Biochemist: The target is Cob(I)yrinic acid a,c-diamide adenosyltransferase from Eubacteriales, and the sequence may cover only one domain of it. The binder is a nanobody, and both chains are numbered sequentially from their first residue, not by an antibody scheme.
Target sequence: MNKGMIHIYCGNGKGKTTAAVGLCARFAGSGKNALFAYFLKGQNSSEIPSLQKLGVTIIKPVQPKKFIPYMNEWELAECKQAQRLCIREITDLLKTGEYGMLVLDEILDAVSLNIIEETDVLSIIKNYPDTEVVLTGRNPSPALADIADYISRIEPVRHPYEKGISARLGIEY
Starting nanobody: QVQLVESGGGLVQPGRSLRLSCAASGYDDDLDNMAWYRQAPGKQRELVASITEVRRAFYADSVKGRFTISRDNGKNTVYLQMNSLKPEDTAVYYCNVISTGYWGQGTQVTVSS

Here is the predicted structure of the unmutated complex.
């Protein structure tokens, strides 16, 4: 019996998604099935084609290309609906019993912004105890932190933003 | 805009077979995971089968061993081969590109004596 563990990659530094991607790739490389779900992001990320080639199931919301604070009420409702659809699809796929890992990228921020209900995340963890679950974002809630088996906090020590260098394809996105 | 068109449904006797097809258009190389769902009268829509871009397939327990999902990436088409059909398989079957919210109109499958 393989009880799944709960991982949190959190903090304000670069590397949270990269760590989750690396762990997911290792897991897929062992011949097991992984589900990698993105939240909040409206742009493509360069690792997605690589994960797909590894056979990783990708879930990503389809929503307006606008930052959430700048959305009107209609756009925000569409964003919430798209993000919550991803939760439903994750649950449908997990019901097959064939996935050993679930990555929820940026889920901690989606919860903090009330885009995703914390209870939905907790229910997934409770209902699929044999699945390895990976959560990323800036700060976990007390409830999520309390149930985590691994918490890794990534903080910036130095960053090229201070020298005016922008995000770069294949590095930050 | 992605459009999905299901076909192949019909009325069949228990124990018979049907093959469903779903053609996707407006989408070249970014169809991630494709799936078949079904919805029986008075019930919630449920996942039947899904398939990744690399043709790794997953099935609901109720259909394992009887149904086979497949895809032709060159034609952006997904198929569902349904063998040994039971009355419990009666439903409208929907094709879906997972995470996109794109659904077909559905095709009715009725399994009855």
């Amino acid at each position: 019996m393989n009880k799944g563990m709960i991982h949190i990659y959190c903090g304000n530094g670069k590397g949270k998604t990269t760590a989750a991607v690396g762990l997911c790739a290792r897991f897929a490389g062992s011949g097991k099935n992984a589900l990698f779900a993105y939240f909040l992001k409206g742009q493509n990320s360069s690792e997605i084609p690589s994960l797909q080639k590894l056979g990783v199931t990708i879930i990503k919301p389809v929503q307006p290309k606008k930052f959430i604070p700048y959305m009107n009420e209609w756009e925000l409702a569409e964003c919430k609906q798209a993000q919550r659809l991803c939760i439903r699809e994750i649950t449908d796929l997990l019901k097959t019993g064939e996935y050993g890992m679930l990555v929820l990228d940026e889920i901690l921020d989606a919860v903090s912004l009330n885009i995703i209900e914390e209870t939905d995340v907790l229910s997934i963890i409770k209902n699929y105890p044999d699945t390895e679950v990976v959560l990323t974002g800036r700060n976990p809630s007390p409830a999520l932190a309390d149930i985590a088996d691994y918490i890794s906090r990534i903080e910036p020590v130095r960053h090229p933003y201070e020298k005016g260098i922008s995000a770069r394809l294949g590095i930050e996105y | 805009q992605v459009q999905l068109v299901e076909s192949g449904g019909g009325l069949v006797q228990p124990g018979r077979s049907l093959r469903l097809s779903c053609a996707a258009s407006g989408y070249d190389d970014d169809l991630d995971n494709m799936a078949w769902y079904r919805q029986a009268p008075g019930k919630q829509r449920e996942l039947v089968a899904s398939i990744t871009e690399v043709r790794r397939a997953f099935y609901a327990d109720s259909v394992k061993g009887r149904f086979t999902i497949s895809r032709d990436n060159g034609k952006n088409t997904v198929y569902l081969q349904m063998n040994s059909l039971k009355p419990e398989d009666t439903a409208v079957y929907y094709c879906n590109v997972i995470s996109t919210g794109y659904w077909g109109q559905g095709t009715q499958v009725t399994v009855s004596s």
Where does the nanobody sit?

Structural biologist: On a patch built from two stretches of the target. One is a strand with its flanking loops, Q52 to V62; the other runs through a helix, E89, D92, L93 and T96, into E98 and Y99. N33 sits nearby. All of this is calculated: the structures and the binding outcomes alike are computer predictions, not laboratory measurements.

In the starting model, the binder's CDR1 residues D32 and N33 hydrogen-bond to the target's Q52 and the backbone of I58. In CDR2, R56 bonds to the target's N33, while F58 packs on N33, E98 and Y99. In CDR3, I98 packs on E89, and S99 bonds to the backbone of K60 and, through its own backbone, to E89. Framework residues Y37, L47 and K64 hold the helix side.

Biochemist: Trial 1 is A to L at position 57, in CDR2. What does the larger side chain do?

Structural biologist: The mutation is predicted to destabilize the complex, so the starting design stays the best design so far. A57 makes only slight contact with the target's E98. With L57 the model has no reliable placement, so no new contacts can be read. A bulky nonpolar group beside an acid is probably a poor match.

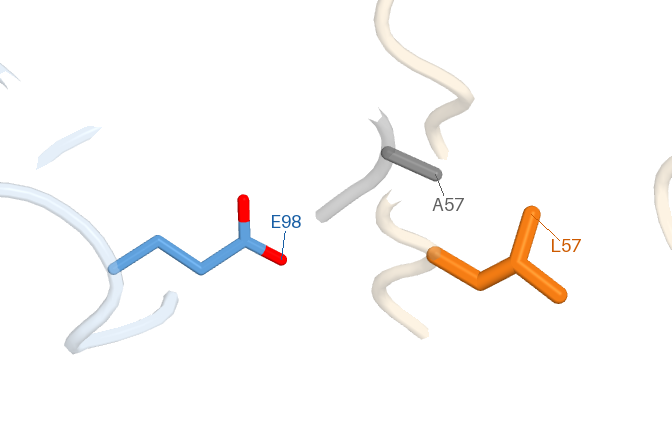
Close-up of A to L at position 57 with the target's E98; the old side chain is gray, the new one orange and the target blue. Each close-up shows one of several predicted models, with close polar atoms joined by dashes; a bond that most other predictions lack is treated as absent in the text.

Biochemist: Trial 2 moves to CDR3, with S to I at position 99. How does it fare?

Structural biologist: It is predicted to destabilize the complex, and S99 is kept. The serine side chain bonds to the backbone of the target's K60, and its backbone bonds to E89. I99 gives no dependable binding pose. The likely problem is size, in a spot occupied by a small residue.

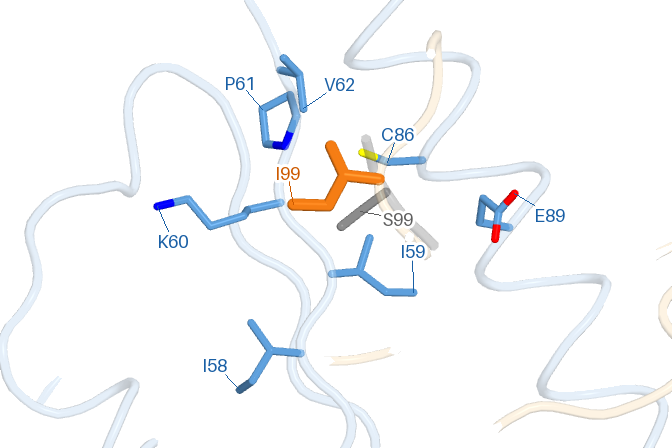
Close-up of S to I at position 99, with the target's I58, I59, K60, P61, V62, C86 and E89.

Biochemist: Trial 3 is S to L at position 50, at the start of CDR2 and near the target's L93. Does a greasy neighbor help?

Structural biologist: No, the complex is predicted to be destabilized, and S50 remains. The serine only grazes L93, and the leucine model is too uncertain to show what replaces that contact. Extra bulk may cost more here than a nonpolar match could return.

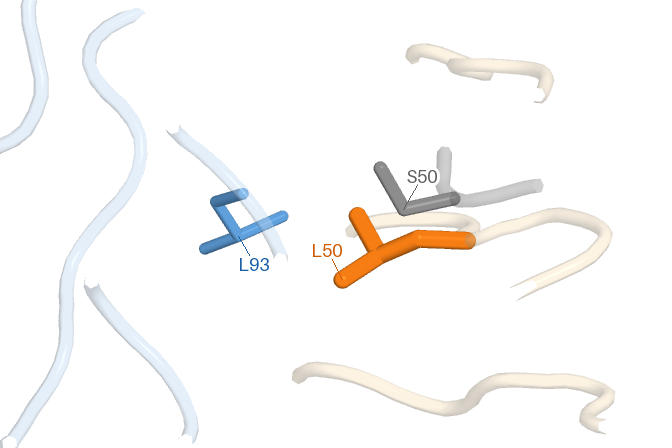
Close-up of S to L at position 50, with the target's L93.

Biochemist: Trial 4 returns to position 99, now S to E. Could a charged, polar side chain work there?

Structural biologist: The prediction is again a destabilized complex, so serine stays. Its bonds to K60 and E89 have no trustworthy replacement in the E99 model. Glutamate is larger than serine, and it also brings a negative charge near the target's E89, which plausibly repels it.

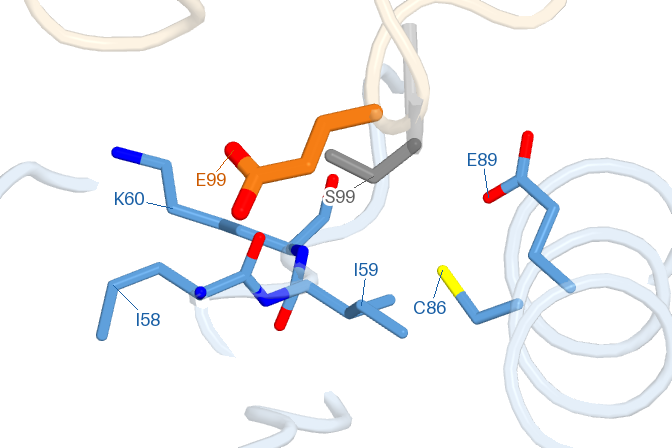
Close-up of S to E at position 99, laid onto the earlier design's pose, with the target's I58, I59, K60, C86 and E89.

Biochemist: Trial 5 is S to W at position 99. What does a large aromatic ring do?

Structural biologist: W99 is predicted to destabilize the complex, and the best design so far is unchanged. The contacts of S99 with K60 and E89 are once more replaced by a pose too unsure to interpret. Tryptophan's bulk is the simplest explanation.

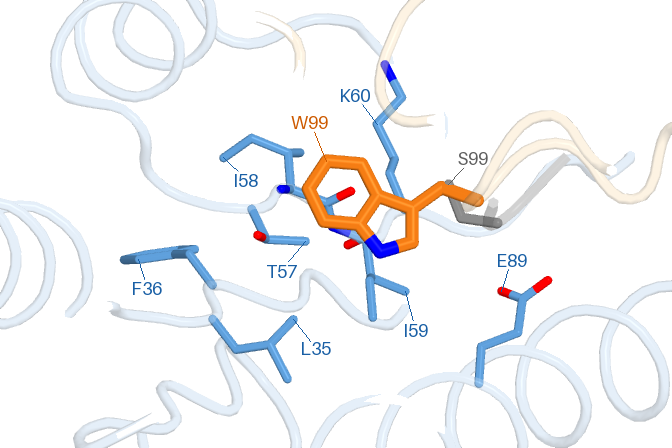
Close-up of S to W at position 99, laid onto the earlier design's pose, with the target's L35, F36, T57, I58, I59, K60 and E89.

Biochemist: Trial 6 makes two mutations together: T to N at position 52 in CDR2, and T to V at position 100 in CDR3. What happens?

Structural biologist: The pair is predicted to stabilize the complex strongly, and both mutations are carried forward. T52 has only loose contact with the target's G55 and T57, whereas N52 hydrogen-bonds to the backbone of G55 and to T57. At position 100, threonine lightly touches V62 and E89, and valine keeps only the light touch on V62. The new polar bonds of N52 are a plausible source of the gain, but the trial cannot divide credit between the two mutations.

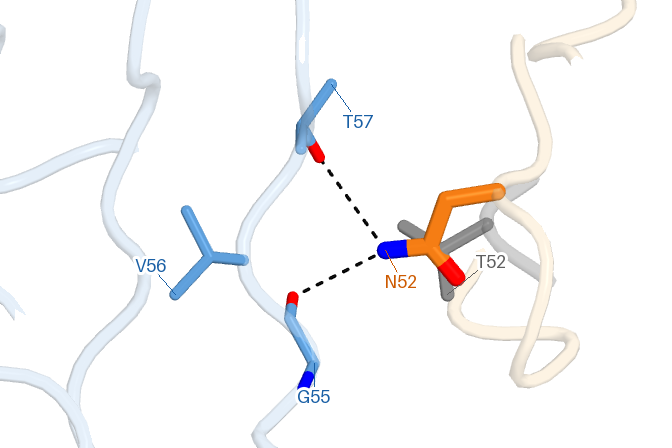
Close-up of T to N at position 52, with the target's G55, V56 and T57.

Biochemist: Trial 7 is F to Y at position 58, in CDR2. That adds just a hydroxyl to the ring. Is it tolerated?

Structural biologist: It is predicted to destabilize the complex strongly, so F58 stays. The phenylalanine packs on the target's N33, E98 and Y99, and Y58 leaves no clear pose to compare. The added polar group may not suit this packed position.

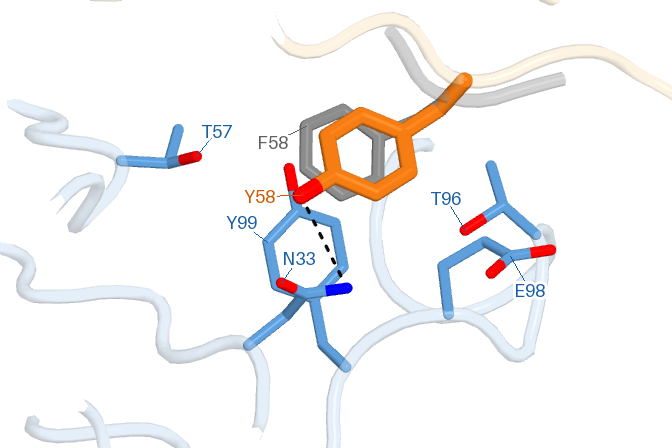
Close-up of F to Y at position 58, with the target's N33, T57, T96, E98 and Y99.

Biochemist: Trial 8 is S to F at position 99. Does this ring fit?

Structural biologist: The complex is predicted to be strongly destabilized, and S99 is retained. Its bonds to K60 and E89 are not seen to be replaced, because the F99 pose is unreliable. As with the other large residues tried here, size is the likely obstacle.

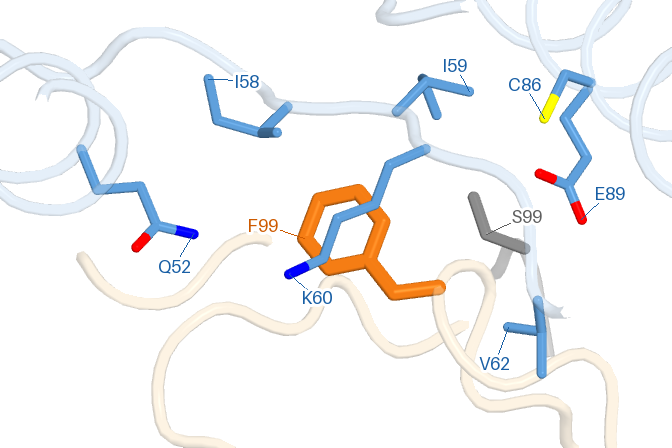
Close-up of S to F at position 99, with the target's Q52, I58, I59, K60, V62, C86 and E89.

Biochemist: Trial 9 is E to S at position 53, in CDR2. The glutamate hydrogen-bonds to the target's Q52 and packs on it. What follows from shortening it?

Structural biologist: The mutation is predicted to stabilize the complex, and S53 joins the best design so far. Yet S53 only brushes Q52, so a visible contact is given up. The listed contacts do not explain the gain.

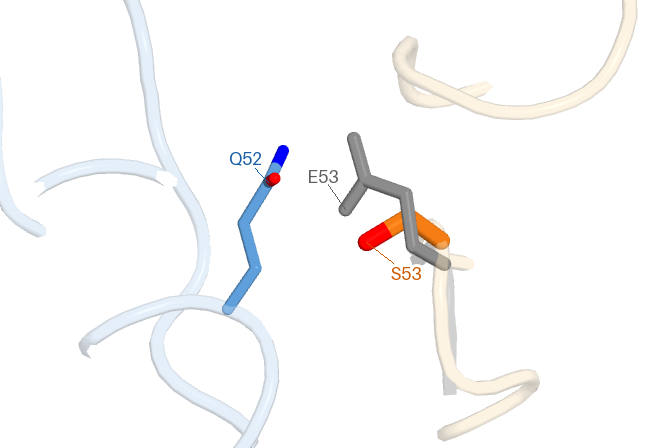
Close-up of E to S at position 53, with the target's Q52.

Biochemist: Trial 10 is F to K at position 58. The target's E98 is close by, so could a positive charge pay off?

Structural biologist: The prediction is a strongly destabilized complex, and phenylalanine stays. Its packing on N33, E98 and Y99 gives way to a model with no settled pose, so no salt bridge can be claimed. Lysine lacks the nonpolar ring that fills this spot, which probably outweighs any attraction to E98.

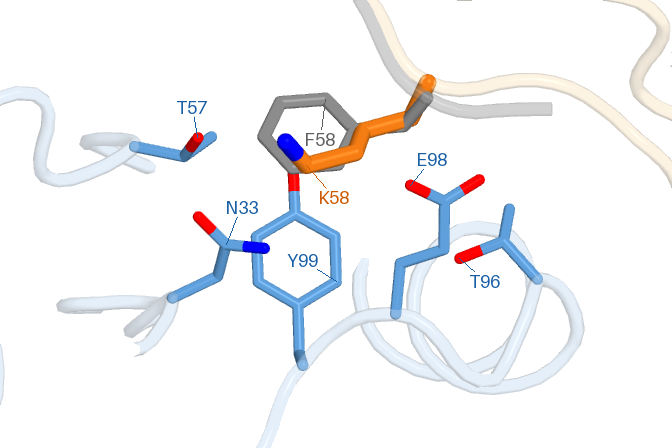
Close-up of F to K at position 58, with the target's N33, T57, T96, E98 and Y99.

Biochemist: Trial 11 is F to L at position 58, which stays nonpolar but loses the ring. Is that enough?

Structural biologist: It is not: the complex is predicted to be strongly destabilized, and F58 is kept. L58 still packs on the target's E98 and Y99 but no longer on N33. Elsewhere, binder N33 loses its bond to the backbone of I58, L47 its packing on L93, and the backbone of Y59 its bond to E98. Leucine probably cannot replace the flat aromatic surface.

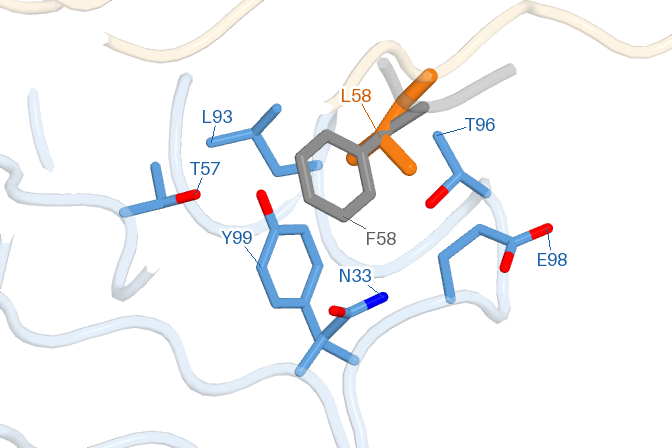
Close-up of F to L at position 58, with the target's N33, T57, L93, T96, E98 and Y99.

Biochemist: Trial 12 is S to G at position 99, which removes the side chain altogether. What changes?

Structural biologist: Very little: stability is predicted to be about the same, and serine is kept. In the best design so far, the backbone of S99 bonds to E89. G99 keeps that bond and adds one between its backbone and that of V62. Glycine is small too, which may be why it is tolerated.

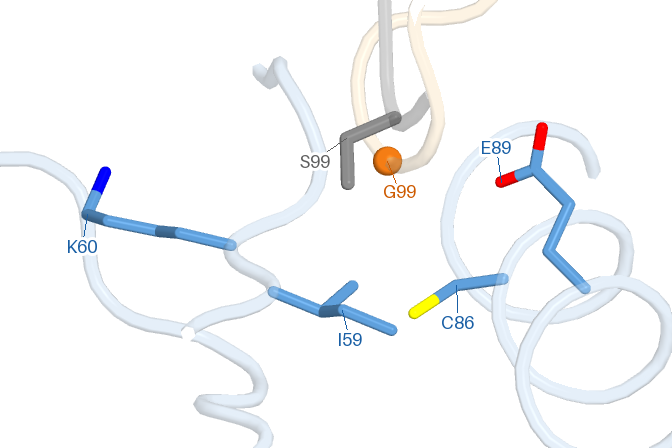
Close-up of S to G at position 99, with the target's I59, K60, C86 and E89.

Biochemist: Trial 13 is N to S at position 52. Can a shorter polar residue do the asparagine's job?

Structural biologist: Apparently not, since the complex is predicted to be strongly destabilized; N52 stays. Asparagine bonds to the backbone of G55 and to T57, and the S52 pose is too doubtful to show either bond. Serine is perhaps too short to make both.

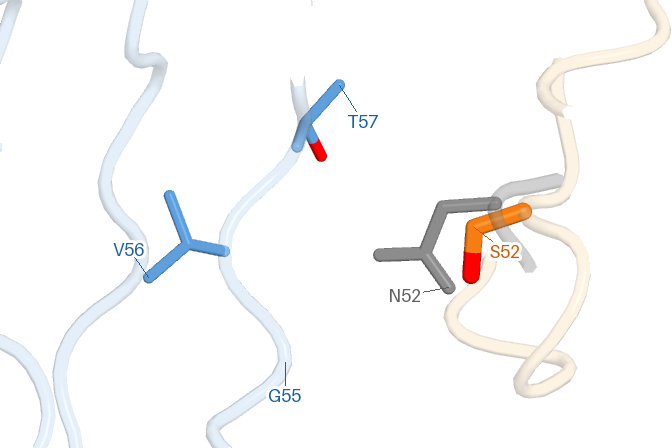
Close-up of N to S at position 52, laid onto the earlier design's pose, with the target's G55, V56 and T57.

Biochemist: Trial 14 is I to V at position 98, in CDR3, a trim of one carbon. Does that matter?

Structural biologist: It is predicted to destabilize the complex strongly, so I98 remains. V98 still packs on the target's E89 and also reaches I59, while F58 gains packing on T96. Against that, the backbone of Y59 loses its bond to E98, and K64 its bond to the backbone of T96. Those lost polar contacts may account for the cost, though the local packing does not.

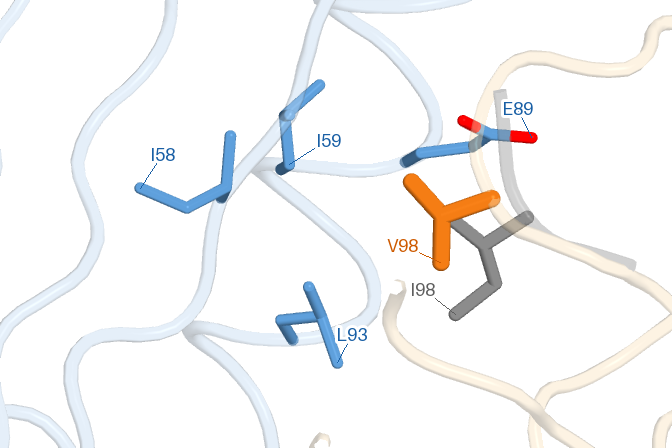
Close-up of I to V at position 98, with the target's I58, I59, E89 and L93.

Biochemist: Trial 15 is D to R at position 32, in CDR1. The aspartate has no steady target contact in the best design so far, and the target's K60 is nearby. What does arginine do?

Structural biologist: The mutation is predicted to stabilize the complex strongly, and R32 is carried forward. It hydrogen-bonds to the backbone of K60, and N52 gains packing on T57. R32 also sits close to the like charge of K60, a drawback the new contacts seem to outweigh. Arginine's greater length probably lets it reach where aspartate does not.

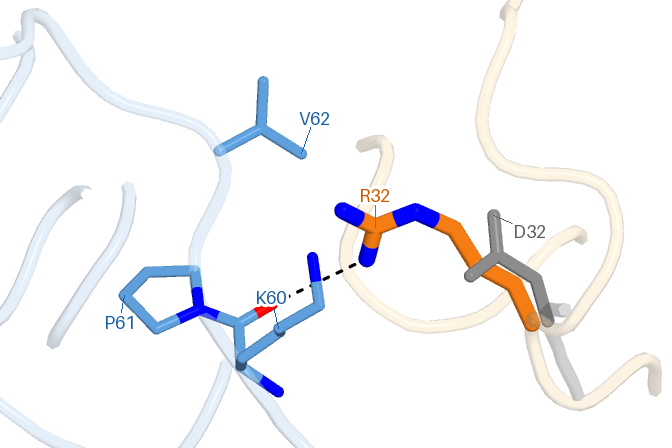
Close-up of D to R at position 32, with the target's K60, P61 and V62.

Biochemist: Which design stands as the overall best?

Structural biologist: The one from trial 15, with R32, N52, S53 and V100. It is predicted to be strongly stabilized relative to the start.
Overall best nanobody: QVQLVESGGGLVQPGRSLRLSCAASGYDDDLRNMAWYRQAPGKQRELVASINSVRRAFYADSVKGRFTISRDNGKNTVYLQMNSLKPEDTAVYYCNVISVGYWGQGTQVTVSS

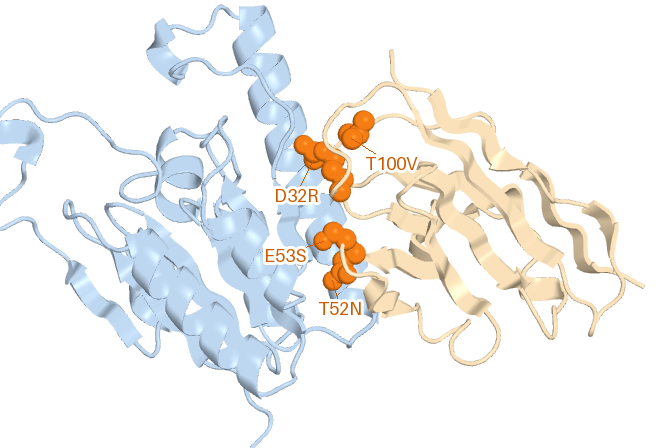
The whole final complex, target pale blue and binder pale orange, with the side chains that differ from the start as orange spheres.

Biochemist: What does this target want from a binder?

Structural biologist: The predictions favor polar side chains that reach the strand and its loops. Position 52 suits asparagine, which bonds to G55 and T57; serine fails there, and the gain over threonine came together with T to V at position 100. Position 32 favors a long side chain that reaches the backbone of K60, and arginine does so despite the like charge. In the final model, D29 also forms a salt bridge with K60.

Position 58 needs phenylalanine, packed on N33, E98 and Y99; tyrosine, lysine and leucine are all predicted to be much worse. Position 98 favors isoleucine over valine, even though both pack on E89. Position 99 needs something small: serine and glycine come out about equal, while isoleucine, glutamate, tryptophan and phenylalanine all lose.

The predictions also advise against leucine at positions 50 and 57, where small residues sit. At position 53 serine is favored over glutamate, for reasons the contacts leave open. So the pattern to aim for is an aromatic anchor at 58, isoleucine at 98, a small residue at 99, and well-reaching polar groups at 32 and 52.